Interviewer: The target is a DUF1330 domain-containing protein from Actinomycetes: MSAYMVIDIHPTDAEAMAEYAAGALPILERFGGRVVAFDPRPVPLEGEWSPTQVIIVEFADKDAVRAYLDSSDYRPWKAIRQSASLGRSVAVDGVPA

The starting binder is an antibody Fv, numbered sequentially along each chain: VH: QVQLVQSGAEVKKPGESVKVSCKASGYTFTSSAVHWVRQAPGQGLEWMGWIFARIDDTQYNEKFKGRVTITADKSTSTAYMELSSLRSEDTAVYYCARGIRGYRYWGQGTTVTVSS VL: DIQMTQSPSSLSASVGDRVTITCKASQNISIHLAWYQQKPGKAPKLLISSASTLQSGVPSRFSGSGSGTDFTLTISSLQPEDFATYFCQQLWSVPYTFGQGTKVEIK

Computed backbone of the complex, before any changes:
């Protein structure tokens, strides 16, 4: 059963976020993450939610998501992202195949 | 236009320290990492570490065992690399570099010679 | 640390030849690999990022391929200005190690 990290993120510094994306991607891959959606123009459907950018990353489970986010290799990239964006994220369990 | 301009050549004795500067222009200094890479005469390239000035955060190659310190001065858009307890094998050209998924921009290099 | 091993360490070729340089990683690095050209007395120049992405301003005779552990830089028709040393670099994990270099000599 997979888990999905769902990321609602608003970049405030595009150059720094480009650096972040390039630096963080290998680390995400080392923890088994796979980007399954990256949408800089999501379509609002219902409710009062109009995100700027939504990213969905598949991991083996929620423990893998937490291991990635807490890893020493990710630490400086986490700080860069937090300095260059406003955002929120959750991890959810996928349904069995 | 992106430029990285480094300080001039240095001659040092073993046990001393050297501090090389890298002045950046043509981009937002606080929005990009500066990496340091060295090359001993006739040898390959060796990655030393990097700094991201906005958060004043660094990662280092452990091979230098705490002898390397990388800093940045945001007000002058300048990164610094200091290597202490110099040995003859630290004789090299030291480069600063910048780029995404590879280093598109390099300083001109700073020759550091360590001799007794 | 990830070792990056280049082959050959040097080669000689004629103008117009197809030249192939390989880079082997000691572990899987996906596509997170860059290729550089360095001429004597000069800083390296980035040719290829992400294993296969040609940088702007780099002649189309240069190409890169591979993923995982085995990577190749190809010069389809060697020119006199391609005399240089070529390096690969992994960008998978710190320290971001380079290959030892491949010296390409014309003639």
């Amino acid at each position: 059963m997979s888990a999905y990290m769902v990321i609602d993120i608003h970049p405030t510094d595009a150059e720094a976020m480009a650096e972040y994306a390039a630096g963080a991607l290998p680390i995400l891959e080392r923890f088994g993450g796979r980007v399954v959606a990256f949408d800089p123009r999501p379509v609002p459907l219902e409710g009062e939610w109009s995100p700027t950018q939504v990213i969905i990353v598949e991991f083996a489970d929620k423990d893998a998501v937490r291991a990635y986010l807490d890893s020493s290799d990710y630490r400086p990239w986490k700080a860069i992202r937090q300095s260059a964006s406003l955002g929120r994220s959750v991890a959810v369990d996928g349904v069995p195949a | 236009q992106v430029q990285l301009v480094q300080s001039g050549a240095e001659v040092k004795k073993p046990g001393e320290s050297v501090k090389v500067s890298c002045k950046a222009s043509g981009y937002t200094f606080t929005s990009s990492a500066v990496h340091w890479v060295r090359q001993a005469p006739g040898q390959g390239l060796e990655w030393m570490g990097w700094i991201f000035a906005r958060i004043d955060d660094t990662q280092y190659n452990e091979k230098f065992k705490g002898r390397v310190t990388i800093t940045a001065d945001k007000s002058t858009s300048t990164a610094y690399m200091e290597l202490s307890s110099l040995r003859s094998e630290d004789t090299a050209v030291y480069y600063c570099a910048r780029g995404i998924r590879g280093y598109r921009y390099w300083g001109q290099g700073t020759t550091v010679t360590v001799s007794s | 640390d990830i070792q990056m091993t280049q082959s050959p360490s040097s080669l000689s070729a004629s103008v117009g030849d197809r030249v192939t340089i390989t880079c082997k990683a000691s572990q899987n690095i996906s596509i997170h690999l860059a290729w550089y050209q360095q001429k004597p007395g000069k800083a390296p120049k980035l040719l290829i990022s992400s294993a296969s992405t040609l940088q702007s301003g780099v002649p189309s005779r240069f190409s890169g391929s591979g993923s995982g552990t085995d990577f190749t830089l190809t010069i389809s028709s060697l020119q006199p200005e391609d005399f240089a040393t070529y390096f690969c670099q992994q960008l998978w994990s710190v320290p971001y190690t380079f290959g030892q270099g491949t010296k390409v000599e014309i003639k």

Where does it sit?

Designer: On a mostly helical surface. The heavy chain meets target Asp13 to Ala22 and a second stretch around Trp77 and Ile80, while the light chain covers target Leu25 to Arg30. Every structure and outcome here is a prediction, and no binding has been measured.

Interviewer: What does heavy A33L/R101Y do, in CDR-H1 and CDR-H3?

Designer: It is predicted to be beneficial. Heavy Leu33 keeps the backbone hydrogen bond that alanine makes to target Glu19 and adds packing against Glu19 and Trp77. Heavy Tyr101 rests on target Ala22, as the arginine does. Leucine plausibly fills spare room, though the two changes cannot be separated. This becomes the parent sequence.

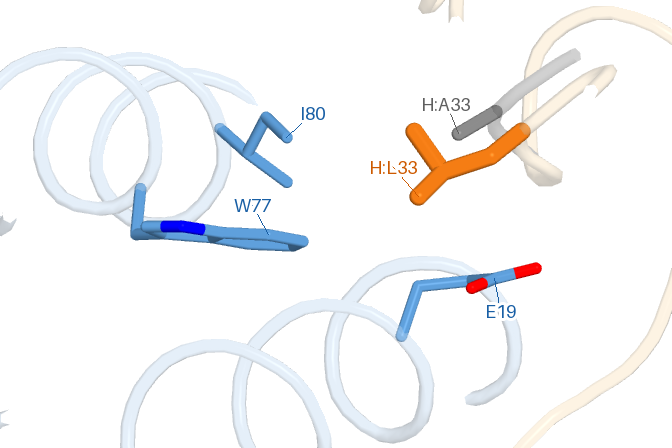
Heavy A33L near target Glu19, Trp77 and Ile80, with the old side chain gray, the new one orange and target residues blue. Only one of the repeated predictions is pictured each time, with dashes for its possible hydrogen bonds; the description keeps to bonds found in a majority of the models.

Interviewer: And heavy T28N/L33R, both in CDR-H1?

Designer: That ranks far lower, with no reliable pose. In the parent, heavy Thr28 only grazes target Glu15, so I suspect position 33, where a long, charged arginine may not fit beside target Trp77.

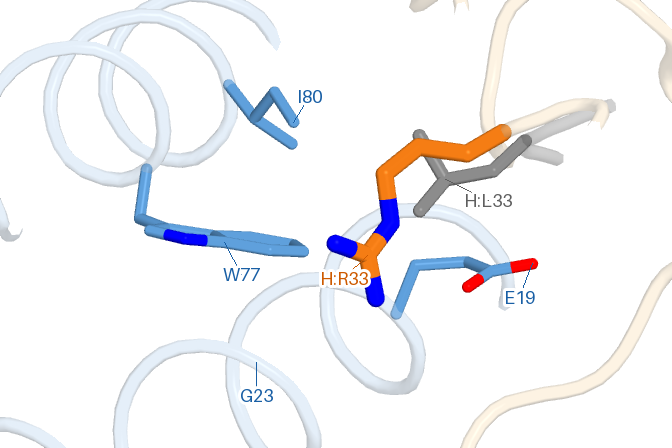
Heavy L33R laid onto the parent pose, with target Glu19, Gly23, Trp77 and Ile80.

Interviewer: What about heavy L33E/D57Y?

Designer: The predicted effect is strongly negative, and the binder's placement is uncertain. Glutamate at heavy 33 would put a negative charge beside target Glu19 and sacrifice leucine's nonpolar packing. Tyrosine also adds bulk where heavy Asp57, in CDR-H2, touches target Pro76, so either could be responsible.

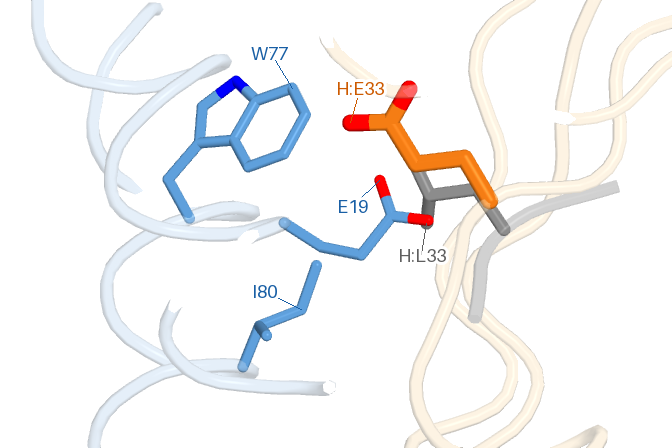
Heavy L33E overlaid on the parent pose, near target Glu19, Trp77 and Ile80.

Interviewer: How does light H32M fare, in CDR-L1?

Designer: It underperforms badly in silico, and this single change leaves no dependable pose. Light His32 lies against target Leu25 and Pro26 while hydrogen bonding to Glu29. Methionine could offer packing but cannot donate that bond, which suggests the polar ring matters.

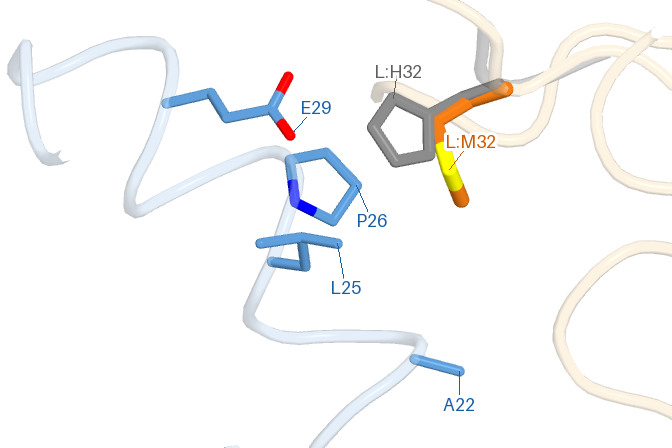
Light H32M placed on the parent pose, with target Ala22, Leu25, Pro26 and Glu29.

Interviewer: Suppose we pair heavy Y101I with light Y96F, in CDR-L3?

Designer: The design ranks lower. Heavy Ile101 hardly reaches target Ala22, and light 96 loses its faint contact with target Trp77. Nearby, heavy Leu33 stops packing against target Glu19. The smaller side chains may leave the central interface looser.

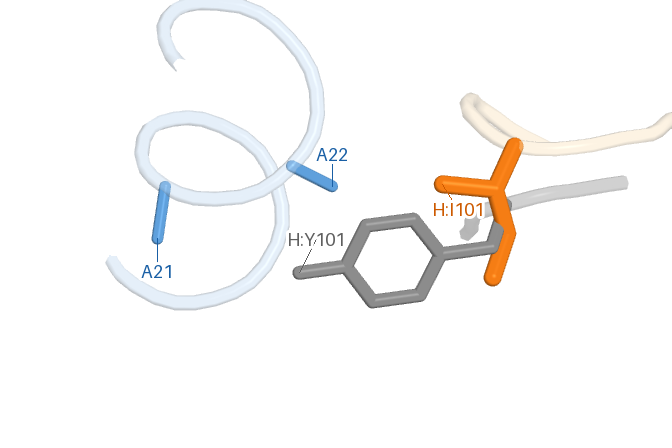
Heavy Y101I beside target Ala21 and Ala22.

Interviewer: What happens with heavy L33D/R98H/Y101F?

Designer: It is predicted to be highly deleterious, with no trustworthy complex. Aspartate again brings an acid toward target Glu19, my main suspect. But heavy Arg98, which brushes target Glu15, is replaced too, and the ring over target Ala22 loses its hydroxyl.

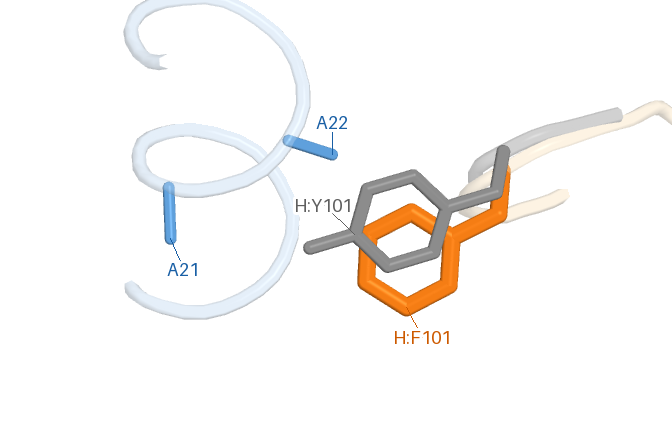
Heavy Y101F superimposed on the parent pose, near target Ala21 and Ala22.

Interviewer: And heavy Y101R with light S30T/H32F?

Designer: This ranks far below the parent sequence and finds no convincing pose. The starting design accommodates heavy Arg101, which points toward the light chain. There, Ser30 and His32 both hydrogen bond to target Glu29. Threonine keeps a hydroxyl, but phenylalanine, like methionine, cannot supply histidine's bond.

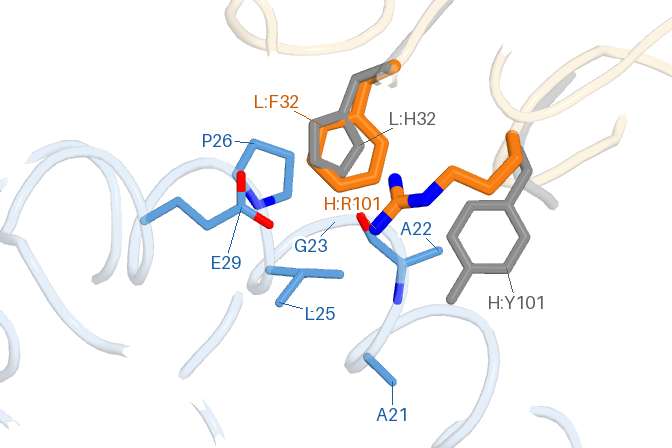
Light H32F and heavy Y101R laid onto the parent pose, with target Ala21, Ala22, Gly23, Leu25, Pro26 and Glu29.

Interviewer: What comes of heavy R54Q/Y101M?

Designer: A large negative predicted effect, along with a different pose. Heavy Arg54, in CDR-H2, forms a salt bridge with target Asp13 and a hydrogen bond to the Ser83 backbone, whereas glutamine makes no lasting contact. Heavy Met101 lands on target Glu19 and Trp77 instead of Ala22. Losing the charge may release an anchor, though methionine could contribute to the shift.

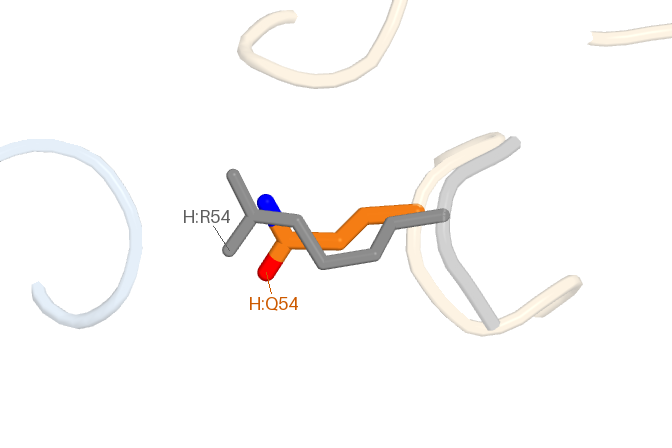
Heavy R54Q, with the parent binder laid onto the new pose and no target residue close enough to draw.

Interviewer: How about heavy Y27F/S31R/I100E?

Designer: It underperforms by a wide margin in silico, without a settled pose. Heavy Tyr27 has no steady contact to lose. Heavy Ser31, however, sits close against the target, hydrogen bonding to Asp13 and the Ala16 backbone, and arginine may crowd it. Glutamate at heavy 100 would also face target Glu19 and could be repelled.

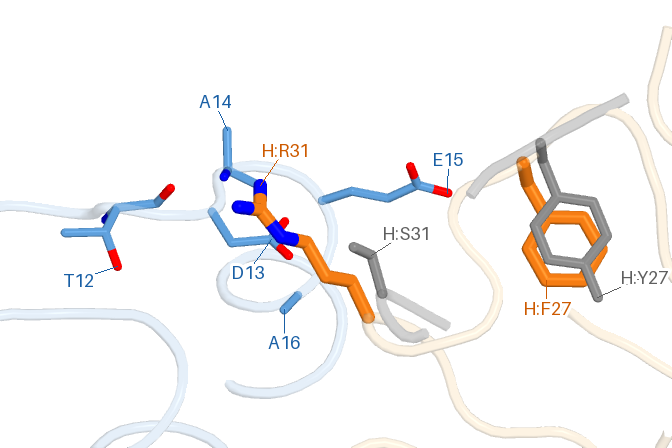
Heavy S31R and Y27F overlaid on the parent pose, beside target Thr12 through Ala16.

Interviewer: What does heavy I100R do alone, in CDR-H3?

Designer: It outperforms the parent sequence in silico and takes its place. Heavy Arg100 retains isoleucine's packing on target Ala18 and Glu19 and extends to Ala22. Its length probably lets it cover more of the helix. Positive charge may also suit this acidic area, although no salt bridge appears here.

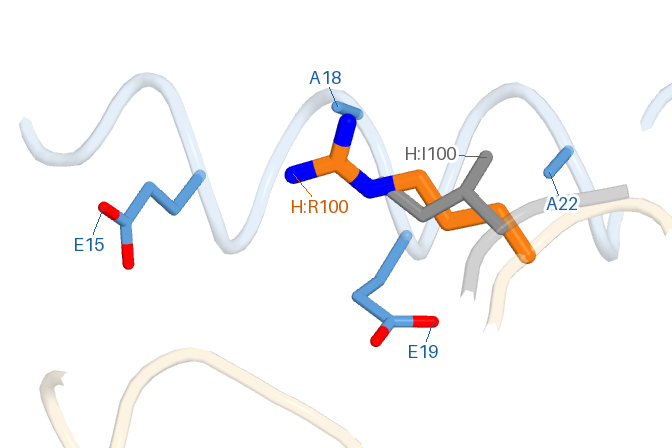
Heavy I100R with target Glu15, Ala18, Glu19 and Ala22.

Interviewer: And heavy I55F/D57K, in CDR-H2?

Designer: The predicted effect is negative. Heavy Ile55 contacts target Ala79 and Ser83, while phenylalanine meets Ala16, Ile80, Ser83 and Ala84. Lysine moves heavy 57 from target Pro76 to Ala79 and Ile80. Heavy Arg100 gains a salt bridge to target Glu19, but heavy Ser31 loses both hydrogen bonds and heavy Arg54 loses its bond to target Ser83. The added bulk seems to disturb its polar neighbors.

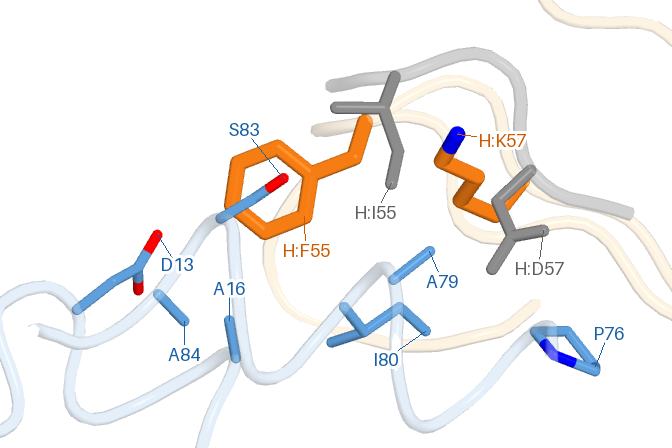
Heavy I55F and D57K among target Asp13, Ala16, Pro76, Ala79, Ile80, Ser83 and Ala84.

Interviewer: What about heavy R54K?

Designer: It is predicted to be neutral, so the parent sequence stays. Lysine gives up some packing on target Asp13 but preserves the salt bridge and the hydrogen bond to the Ser83 backbone. Either long, positive side chain appears to serve.

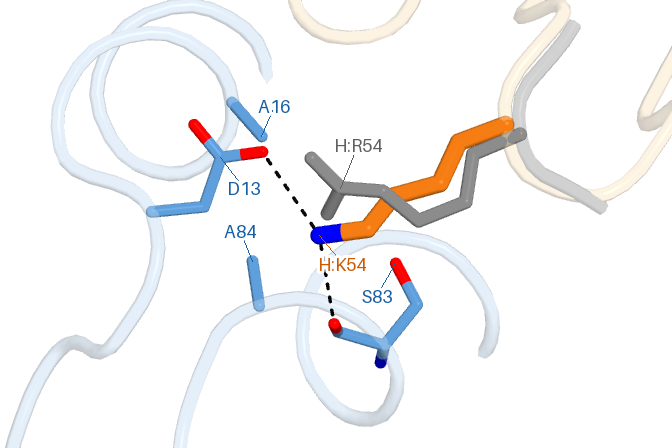
Heavy R54K near target Asp13, Ala16, Ser83 and Ala84.

Interviewer: How does heavy T28V/R54T with light W92L compare?

Designer: It ranks much lower, and no pose is credible. Heavy Thr28 is peripheral, but threonine at heavy 54 cannot form the salt bridge to target Asp13. Light Trp92, in CDR-L3, spreads across target Pro26, Glu29 and Arg30, an area leucine would struggle to cover. Either loss could explain the result.

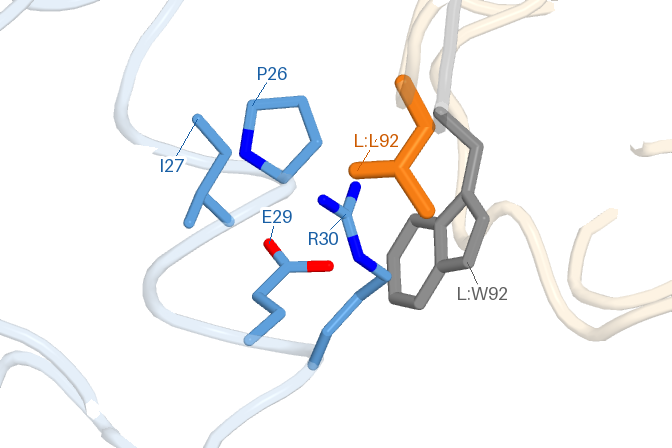
Light W92L placed on the parent pose, with target Pro26, Ile27, Glu29 and Arg30.

Interviewer: And the neighboring change, light L91F?

Designer: It ranks about level and is not kept. Both leucine and phenylalanine only skim target Pro26, so the ring finds no new surface to use.

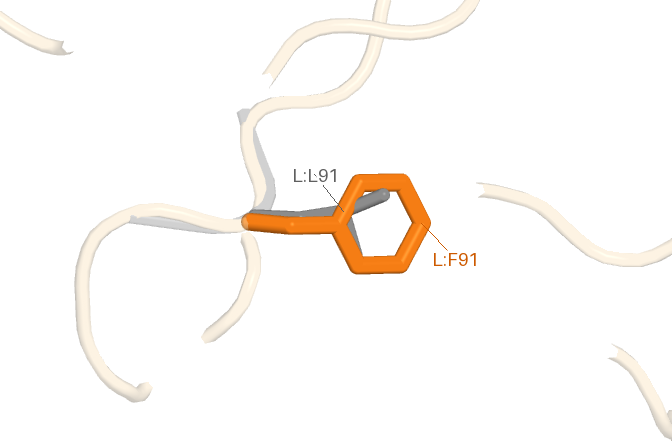
Light L91F, with no target residue near enough to be shown.

Interviewer: What does heavy Q59R do, in CDR-H2?

Designer: The predicted effect is neutral, and glutamine stays. It only brushes target Asp73, Pro76 and Trp77, whereas arginine forms a salt bridge with Asp73 and packs against Pro76. Meanwhile heavy Leu33 loses its backbone hydrogen bond to target Glu19, which may offset the gain.

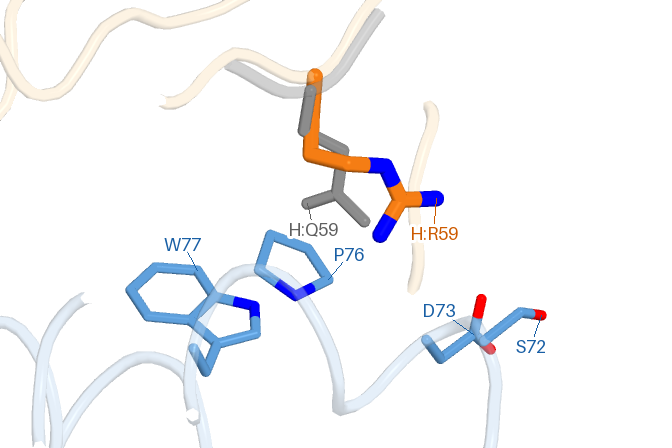
Heavy Q59R with target Ser72, Asp73, Pro76 and Trp77.

Interviewer: What about heavy R54K/D57V with light I31T?

Designer: That outperforms the parent sequence in silico and is carried forward. Heavy Lys54 holds target Asp13 and Ser83, heavy Val57 rests on target Pro76 as aspartate does, and light 31 makes no steady contact either way. Since R54K alone is neutral, the other changes or the combination probably matter. Valine may suit the nonpolar proline better, but the contacts do not explain the gain.

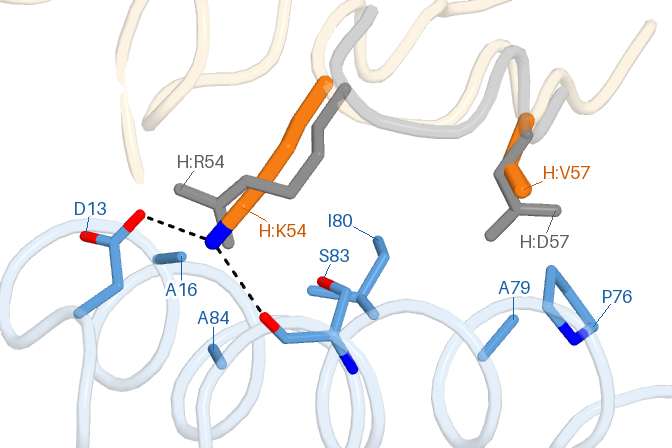
Heavy R54K and D57V with target Asp13, Ala16, Pro76, Ala79, Ile80, Ser83 and Ala84.

Interviewer: Which design is best overall?

Designer: That one, which carries heavy A33L/R54K/D57V/I100R/R101Y and light I31T. It ranks far higher than the start, and its interface is predicted with confidence.

Its sequence is: VH: QVQLVQSGAEVKKPGESVKVSCKASGYTFTSSLVHWVRQAPGQGLEWMGWIFAKIDVTQYNEKFKGRVTITADKSTSTAYMELSSLRSEDTAVYYCARGRYGYRYWGQGTTVTVSS VL: DIQMTQSPSSLSASVGDRVTITCKASQNISTHLAWYQQKPGKAPKLLISSASTLQSGVPSRFSGSGSGTDFTLTISSLQPEDFATYFCQQLWSVPYTFGQGTKVEIK

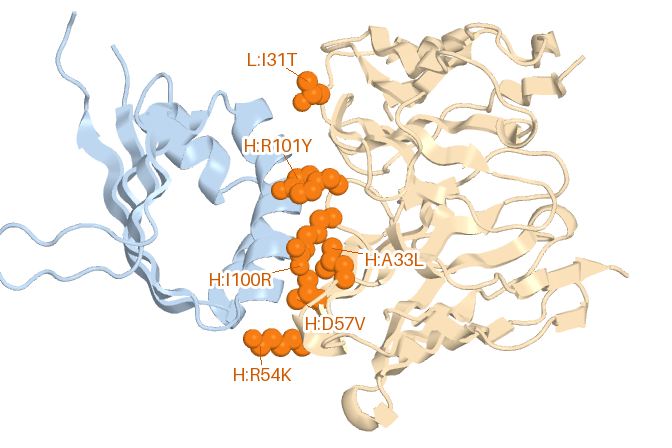
The whole final complex, with the target pale blue, the binder pale orange and side chains differing from the start as orange spheres.

Interviewer: So what does this target want from a binder?

Designer: The predictions favor nonpolar packing in the middle and polar anchors at either end. Centrally, that means leucine at heavy 33 against target Glu19 and Trp77, with heavy Arg100 and Tyr101 along the helix at Ala22. Heavy Trp50 and Phe52, never varied, cover target Ile80, and the modest aliphatic side chains of heavy Ile55 and Val57 lie alongside.

At one end, target Asp13 pairs with a small hydroxyl at heavy 31 and lysine or arginine at heavy 54. At the other, target Glu29 takes hydrogen bonds from light Ser30 and His32, while light Trp92 provides a broad ring over Pro26 and Arg30.

The predictions argue most directly against replacing light His32. With less certainty, because those changes come in groups, they disfavor any charge at heavy 33, an acid at heavy 100, a neutral residue at heavy 54, a smaller one at light 92, and extra bulk at heavy 31, 55 or 57.